# Side-chain replacements in a nanobody against a secreted protein

The target is a small secreted protein.

Target sequence: MKNWLLAVGLLAIGGQALAAAKPCEELKSEIDAKLKAKGVSGYSLEVVDKGAAGSAKVVGTCDGGRKEIVYSRK

The binder is a nanobody of 119 residues, numbered sequentially along the chain.

Starting sequence: QVQLQESGGGLVQAGGSLRLSCAASGILLALYDLAWYRQTPGKQRERIAIIKDDDSIEYVDSVKGRFTISRDDAKNTMYLQMNSLIPEDTAVYYCNLHNPYAPGGPEFWGRGTQVTVSS

Folding the sequences together gives this model.
Amino acid sequence: MKNWLLAVGLLAIGGQALAAAKPCEELKSEIDAKLKAKGVSGYSLEVVDKGAAGSAKVVGTCDGGRKEIVYSRK
Amino acid sequence: QVQLQESGGGLVQAGGSLRLSCAASGILLALYDLAWYRQTPGKQRERIAIIKDDDSIEYVDSVKGRFTISRDDAKNTMYLQMNSLIPEDTAVYYCNLHNPYAPGGPEFWGRGTQVTVSS
């Protein structure tokens, strides 16, 4: 059972899974660059454990889905 | 939270035009792929146009050349300009948002606006 779960986990790497597997600081930099390119300012981005966002808005998932990037206005 | 409000639907004669709007609150459209879907009774909801967060655009063949999707991230709104309407365009039109940075996260849908094209 463990060997099958590990193998299935590795085989689940696709386009969406690759995005979620990205290191959180790399994804955070990508999101920050996108917002700046679109002229958005007055925000902060924070990496949190999955489900720890509180009232903040989740705008990304990273580290295999274990962590989230949250957006808040300053 | 997140609220999506479609507007601009209604009754129009064949050959006419309508402009649909989808105004968002509680969400930043800038990070989202934005799409218009439509649904007729008894059929599956069909995506007819998408504008991605990098501004690339795709249309289905049945609307290409007649419909134009656009986004105004500063106004937090997307649009669908519908020209040369035909009765087959009669449907409920929905706006849709998908975040490409959070696959498996929530999609957001508007409540829909009716477009009716009479001959």

The target's site combines a helical face (L27, E30, I31, K34, L35, K38), strand residues (K57 through T61, and Y71) and V40 in a loop. All structures and binding effects here are computed, not measured, and may be mistaken.

Each round alters the template, meaning the best design so far. Replacements are always in the binder, and their contact partners are in the target.

## Round 1: L28F + D54G

In the binder, L28 of CDR1 rests against the target's Y71, while D54 of CDR2 grazes K34. The binder with both replacements is a far weaker predicted hit than the template. It has no reliable modelled placement, and neither replacement can be singled out.

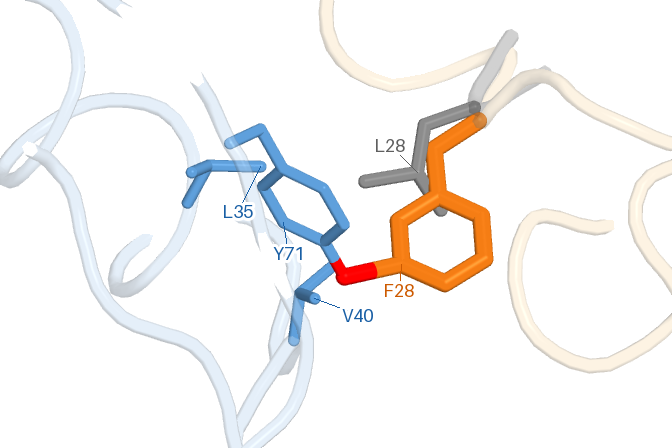
L28F near target L35, V40 and Y71, with the old side chain gray, the new one orange and target residues blue. Each close-up shows one of several predicted models, with close polar atoms joined by dashes; the text follows the consensus of the predictions, so the two can differ.

## Round 2: D53N + N99Y

D53 forms a salt bridge with target K34 and uses its backbone to hydrogen-bond K38. N99, in CDR3, hydrogen-bonds to the backbone of target V59. This variant is predicted to bind far more weakly than the template. Its position is uncertain, and either replacement could be responsible.

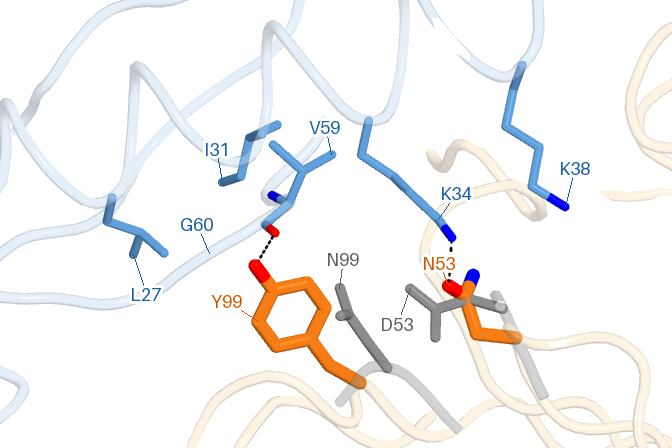
D53N and N99Y with target K34, K38 and V59.

## Round 3: Y101H

Y101 of CDR3 lies against target L27 and I31 and shares a backbone-to-backbone hydrogen bond with T61. The prediction classes Y101H as affinity-reducing. Histidine keeps that bond, and binder D55 gains a salt bridge to target K38, but both hydrophobic contacts disappear. The smaller, more polar ring probably covers this patch poorly.

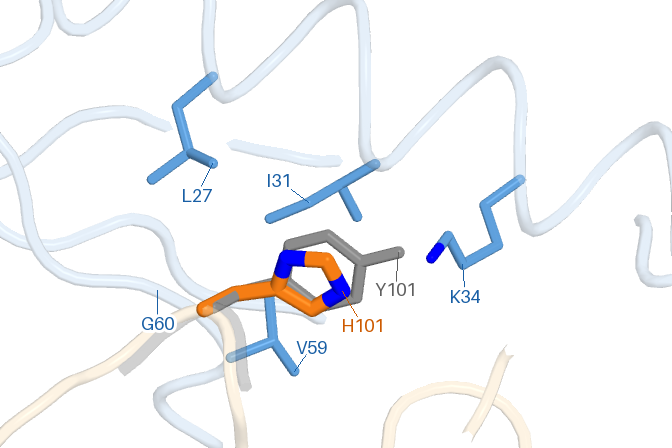
Y101H beside target L27 and I31.

## Round 4: L28W

This time L28, the neighbor of target Y71, changes alone. With L28W, the binder is a weaker predicted hit than the template. Tryptophan reaches target V40, Y43, Y71 and R73, so extra contacts are no guarantee of improvement. Its bulk may be awkward here.

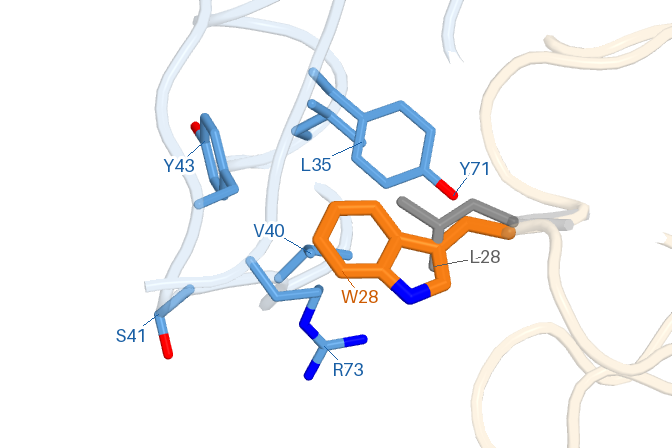
L28W among target V40, Y43, Y71 and R73.

## Round 5: Y101Q

Glutamine replaces the ring that covers target L27 and I31. The Y101Q variant is expected to be a far weaker binder than the template. No dependable arrangement emerges, plausibly because a flexible amide is a poor substitute for a broad aromatic surface.

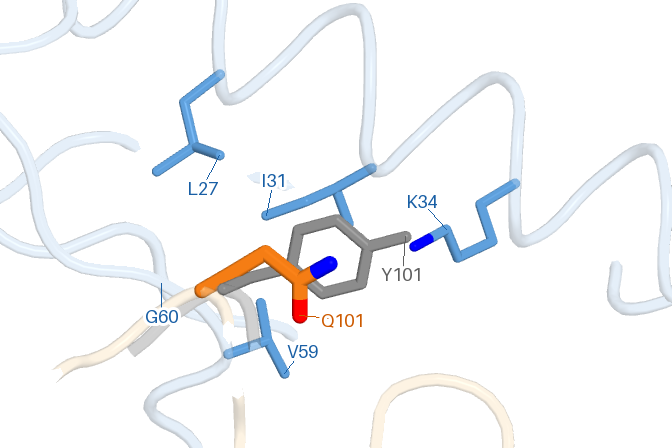
Y101Q near target L27 and I31.

## Round 6: A102R

A102 of CDR3 touches only target G60. A102R is predicted to enhance affinity and enters the template. Arginine lies along target V58, V59 and G60 without a salt bridge, suggesting that its reach matters more than its charge.

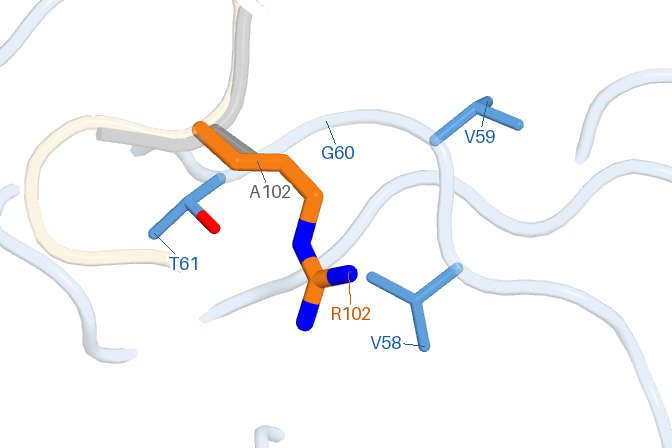
A102R along target V58, V59 and G60.

## Round 7: L31P

The binder's L31, in CDR1, nestles among target I31, K34, L35 and V59. With L31P, the predicted hit is far weaker than the template. Proline retains only V59 and the binder shifts. Its A30 leaves target K38, while R102 trades V59 and G60 for hydrogen bonds to S55. Leucine probably anchors the binder between helix and strand.

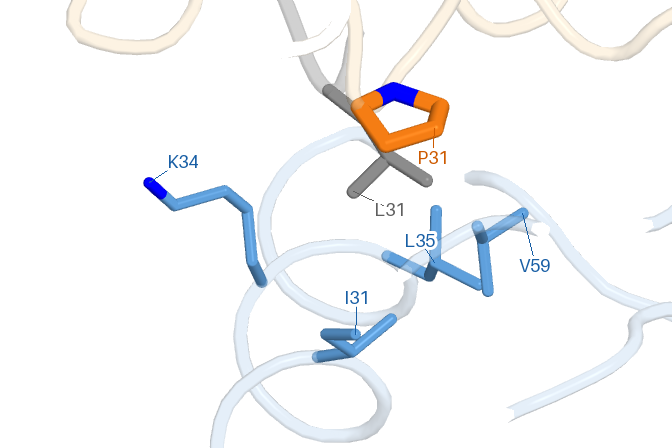
L31P with target I31, K34, L35 and V59.

## Round 8: A30P

The binder's A30 sits against target K38. The A30P variant is predicted to bind more strongly and becomes the template. Proline keeps that contact, and binder G26 gains a backbone hydrogen bond to target K57, although D53 loses its bond to K38. Proline may stiffen CDR1 in a useful shape.

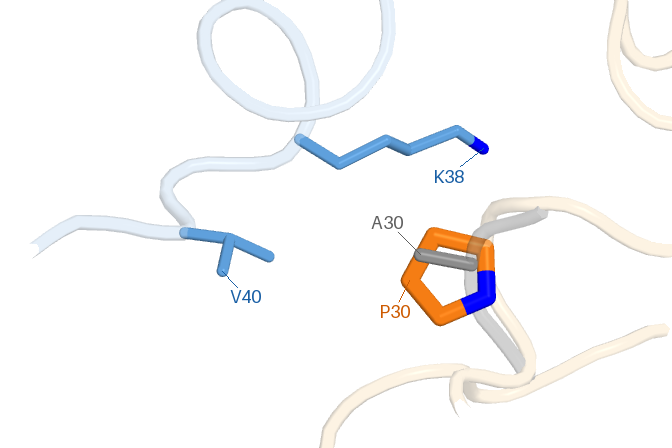
A30P beside target K38 and V40.

## Round 9: D54W

D54 makes only glancing contact with target K34. D54W is computed to be severely affinity-reducing. The complex cannot be modelled with confidence, so contacts offer no explanation. Losing a negative charge near the target's lysines, or disturbing the CDR2 turn, could matter.

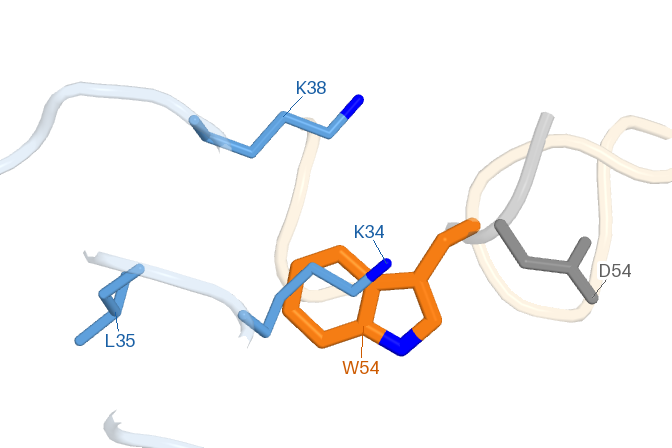
D54W laid onto the earlier design's pose, near target K34, L35 and K38.

## Round 10: Y101R

Arginine now replaces the tyrosine over target L27 and I31. The binder with Y101R is a weaker predicted hit than the template. Both contacts and the backbone bond to T61 survive, but a positive charge arrives near target K34. Repulsion likely adds to the cost of losing the ring.

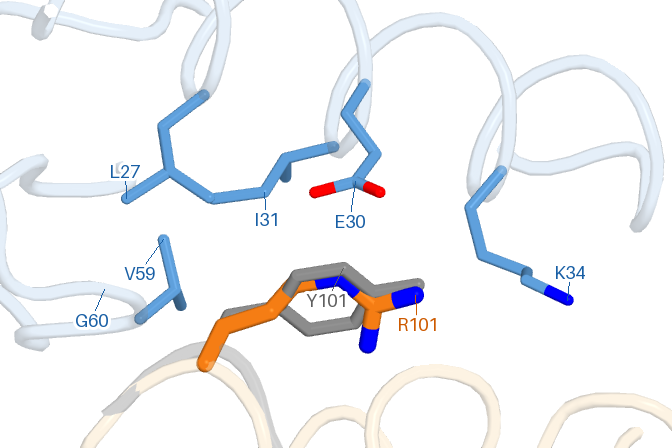
Y101R near target L27, I31 and K34.

## Round 11: R102M

R102 spans target V58, V59 and G60. The R102M variant is about equal to the template in predicted binding, and arginine stays. Methionine keeps these contacts and adds T61, supporting the idea that the charge is dispensable.

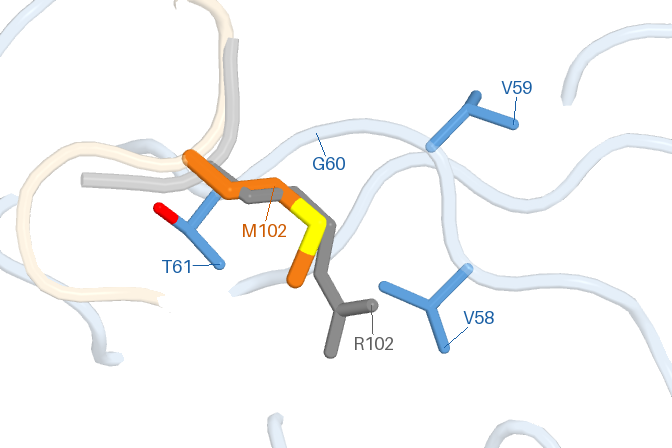
R102M along target V58 through T61.

## Round 12: D53T

In the current template, D53 contacts target K34 through a backbone hydrogen bond. D53T is classed as affinity-neutral in the prediction and is not kept. Threonine makes the same bond, as one would expect of a main-chain interaction.

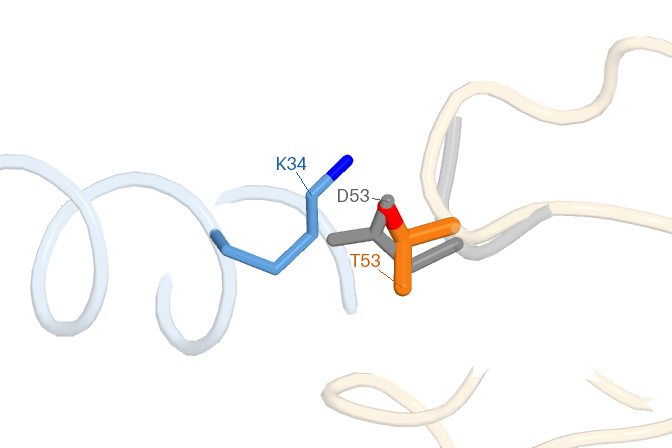
D53T beside target K34.

## Round 13: N99D

N99 supplies a hydrogen bond to the backbone of target V59. With N99D, the binder is a far weaker predicted hit than the template. It finds no trustworthy placement. Aspartate resembles asparagine in shape, but its charged side chain cannot donate a hydrogen bond, which may be the missing function.

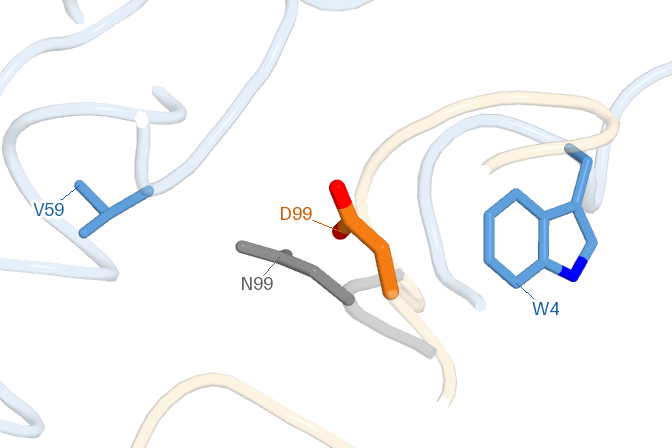
N99D with target W4 and V59.

## Round 14: R102S + P103Q

R102 covers target V58 through G60, and P103 touches target A19. The double variant is predicted to bind far more weakly than the template. Serine merely brushes V59, G60 and T61, glutamine makes a backbone hydrogen bond to T61, and binder D53 regains K38 while G26 loses K57. Reduced strand coverage or a looser loop could be responsible, but the replacements cannot be separated.

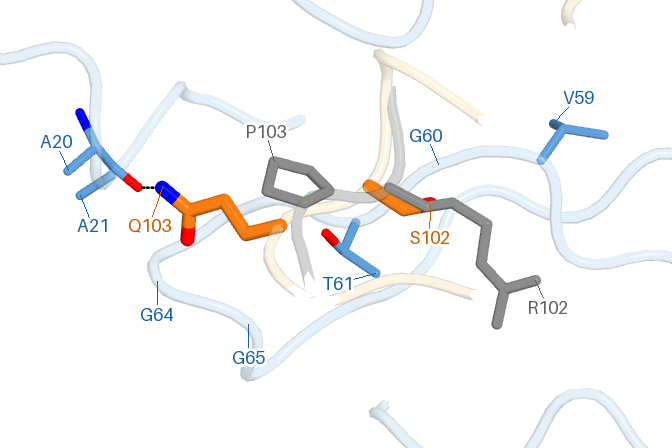
R102S and P103Q near target V59, G60 and T61.

## Round 15: R102N

Here R102, lying along target V58 through G60, changes alone. R102N is predicted to be roughly affinity-neutral, so the template stands. Asparagine touches G60 and hydrogen-bonds to T61, perhaps offsetting the lost valine contacts.

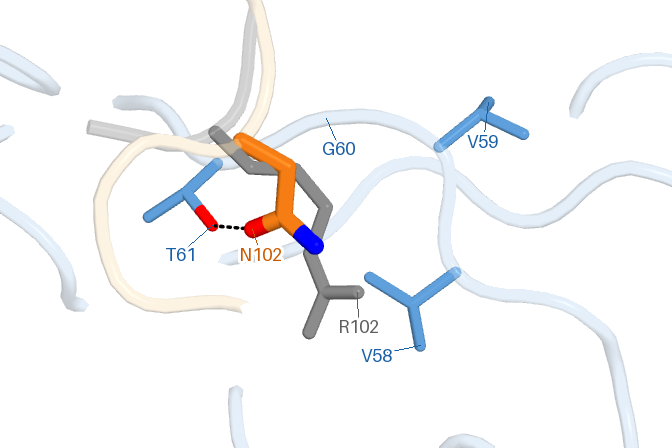
R102N beside target V58 through T61.

## Round 16: L28V + D53N

L28 now touches target K57 and Y71, and D53 has its backbone bond to K34. The binder with both replacements is a stronger predicted hit and becomes the template. Valine meets target V59 and Y71, while asparagine leans on K34 and makes backbone bonds to both K34 and K38. Binder G26 loses its bond to K57. The pair may seat the loops more snugly, though neither earns the credit alone. This result also casts suspicion on N99Y in round 2.

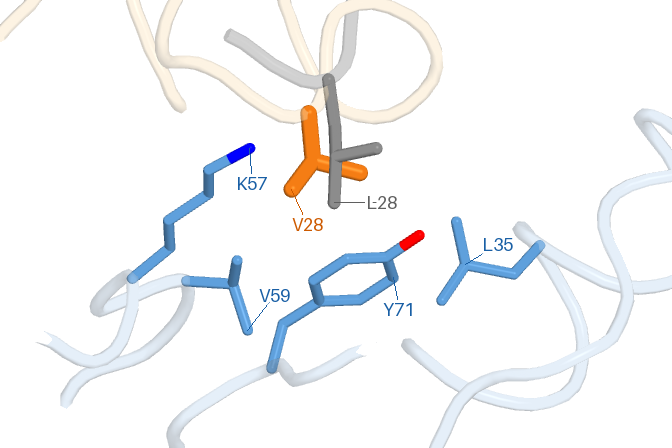
L28V among target L35, K57, V59 and Y71.

## Round 17: N99V

Valine replaces the asparagine that bonds to the backbone of target V59. The N99V variant is expected to be a far weaker binder than the template. Valine touches V59 without hydrogen bonding, and the binder shifts: V28 and R102 lose V59, and N53 loses K38. The asparagine's bond probably keeps the interface aligned.

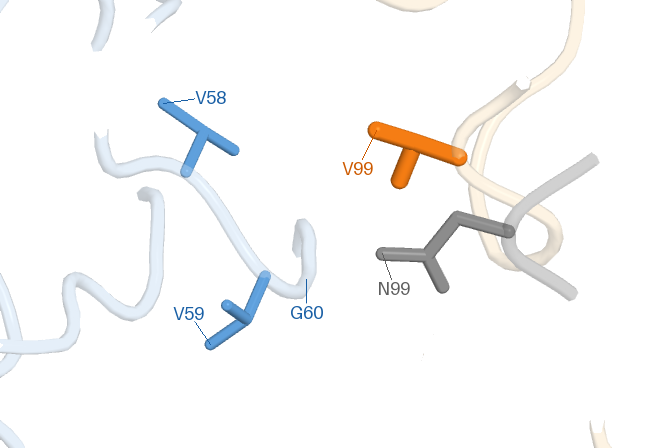
N99V beside target V58, V59 and G60.

## Round 18: L31R

L31 fills the space among target I31, K34, L35 and V59. The prediction classes L31R as severely affinity-reducing. No credible docking results, presumably because a positive charge suits neither the hydrophobic pocket nor the lysine bordering it.

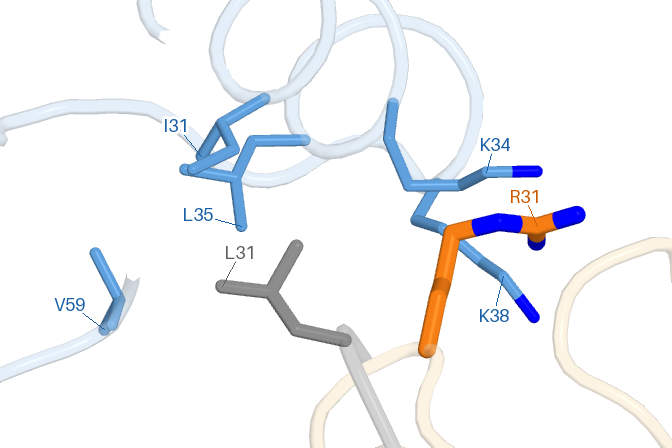
L31R laid onto the earlier design's pose, among target I31, K34, L35 and V59.

## Round 19: P103E + E107Q

In CDR3, P103 now just skims target T61, and E107 has no lasting partner. With both replacements, the predicted hit is comparable to the template, which is retained. The contacts are essentially unchanged, suggesting that both positions are peripheral.

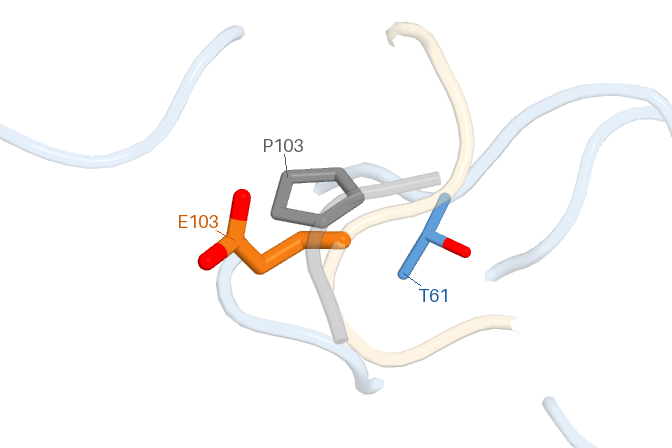
P103E near target T61.

## The resulting design

The best design is the round 16 template, L28V + A30P + D53N + A102R. It is predicted to bind far better than the starting nanobody, with a confidently modelled interface.

Final sequence: QVQLQESGGGLVQAGGSLRLSCAASGIVLPLYDLAWYRQTPGKQRERIAIIKNDDSIEYVDSVKGRFTISRDDAKNTMYLQMNSLIPEDTAVYYCNLHNPYRPGGPEFWGRGTQVTVSS

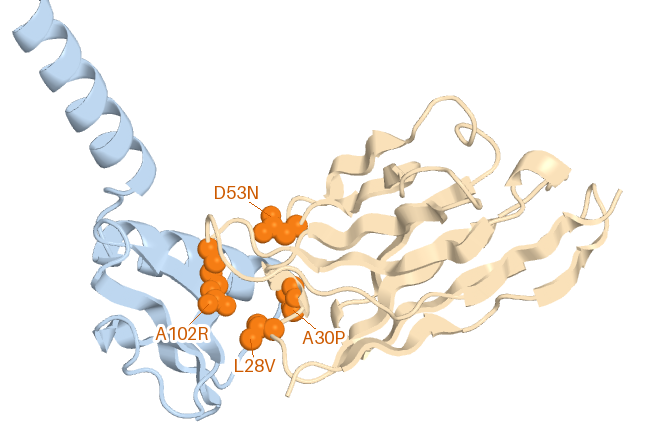
The whole final complex, with the target pale blue, the binder pale orange and side chains that differ from the start as orange spheres.

## What this target wants from a binder

The predictions favor three binder anchors: leucine at 31 between the target's helix and strand, asparagine at 99 bonding to the backbone of target V59, and tyrosine at 101 covering target L27 and I31. Every tested replacement of these lowers predicted affinity.

Around them, the models favor proline at binder position 30, against target K38 and V40, and a compact hydrophobic residue at 28, though valine is tested only together with N53. Position 102 appears to need a side chain reaching farther along the strand than alanine, with arginine, methionine and asparagine comparable. Position 53 works largely through its backbone, while binder D55 and framework D73 form salt bridges with target K38, despite binder R71's positive charge nearby.

The predictions argue against large aromatics at binder position 28, tryptophan at 54, proline at 31, loss of the amide at 99, and arginine at 31 or 101, close to the target's K34.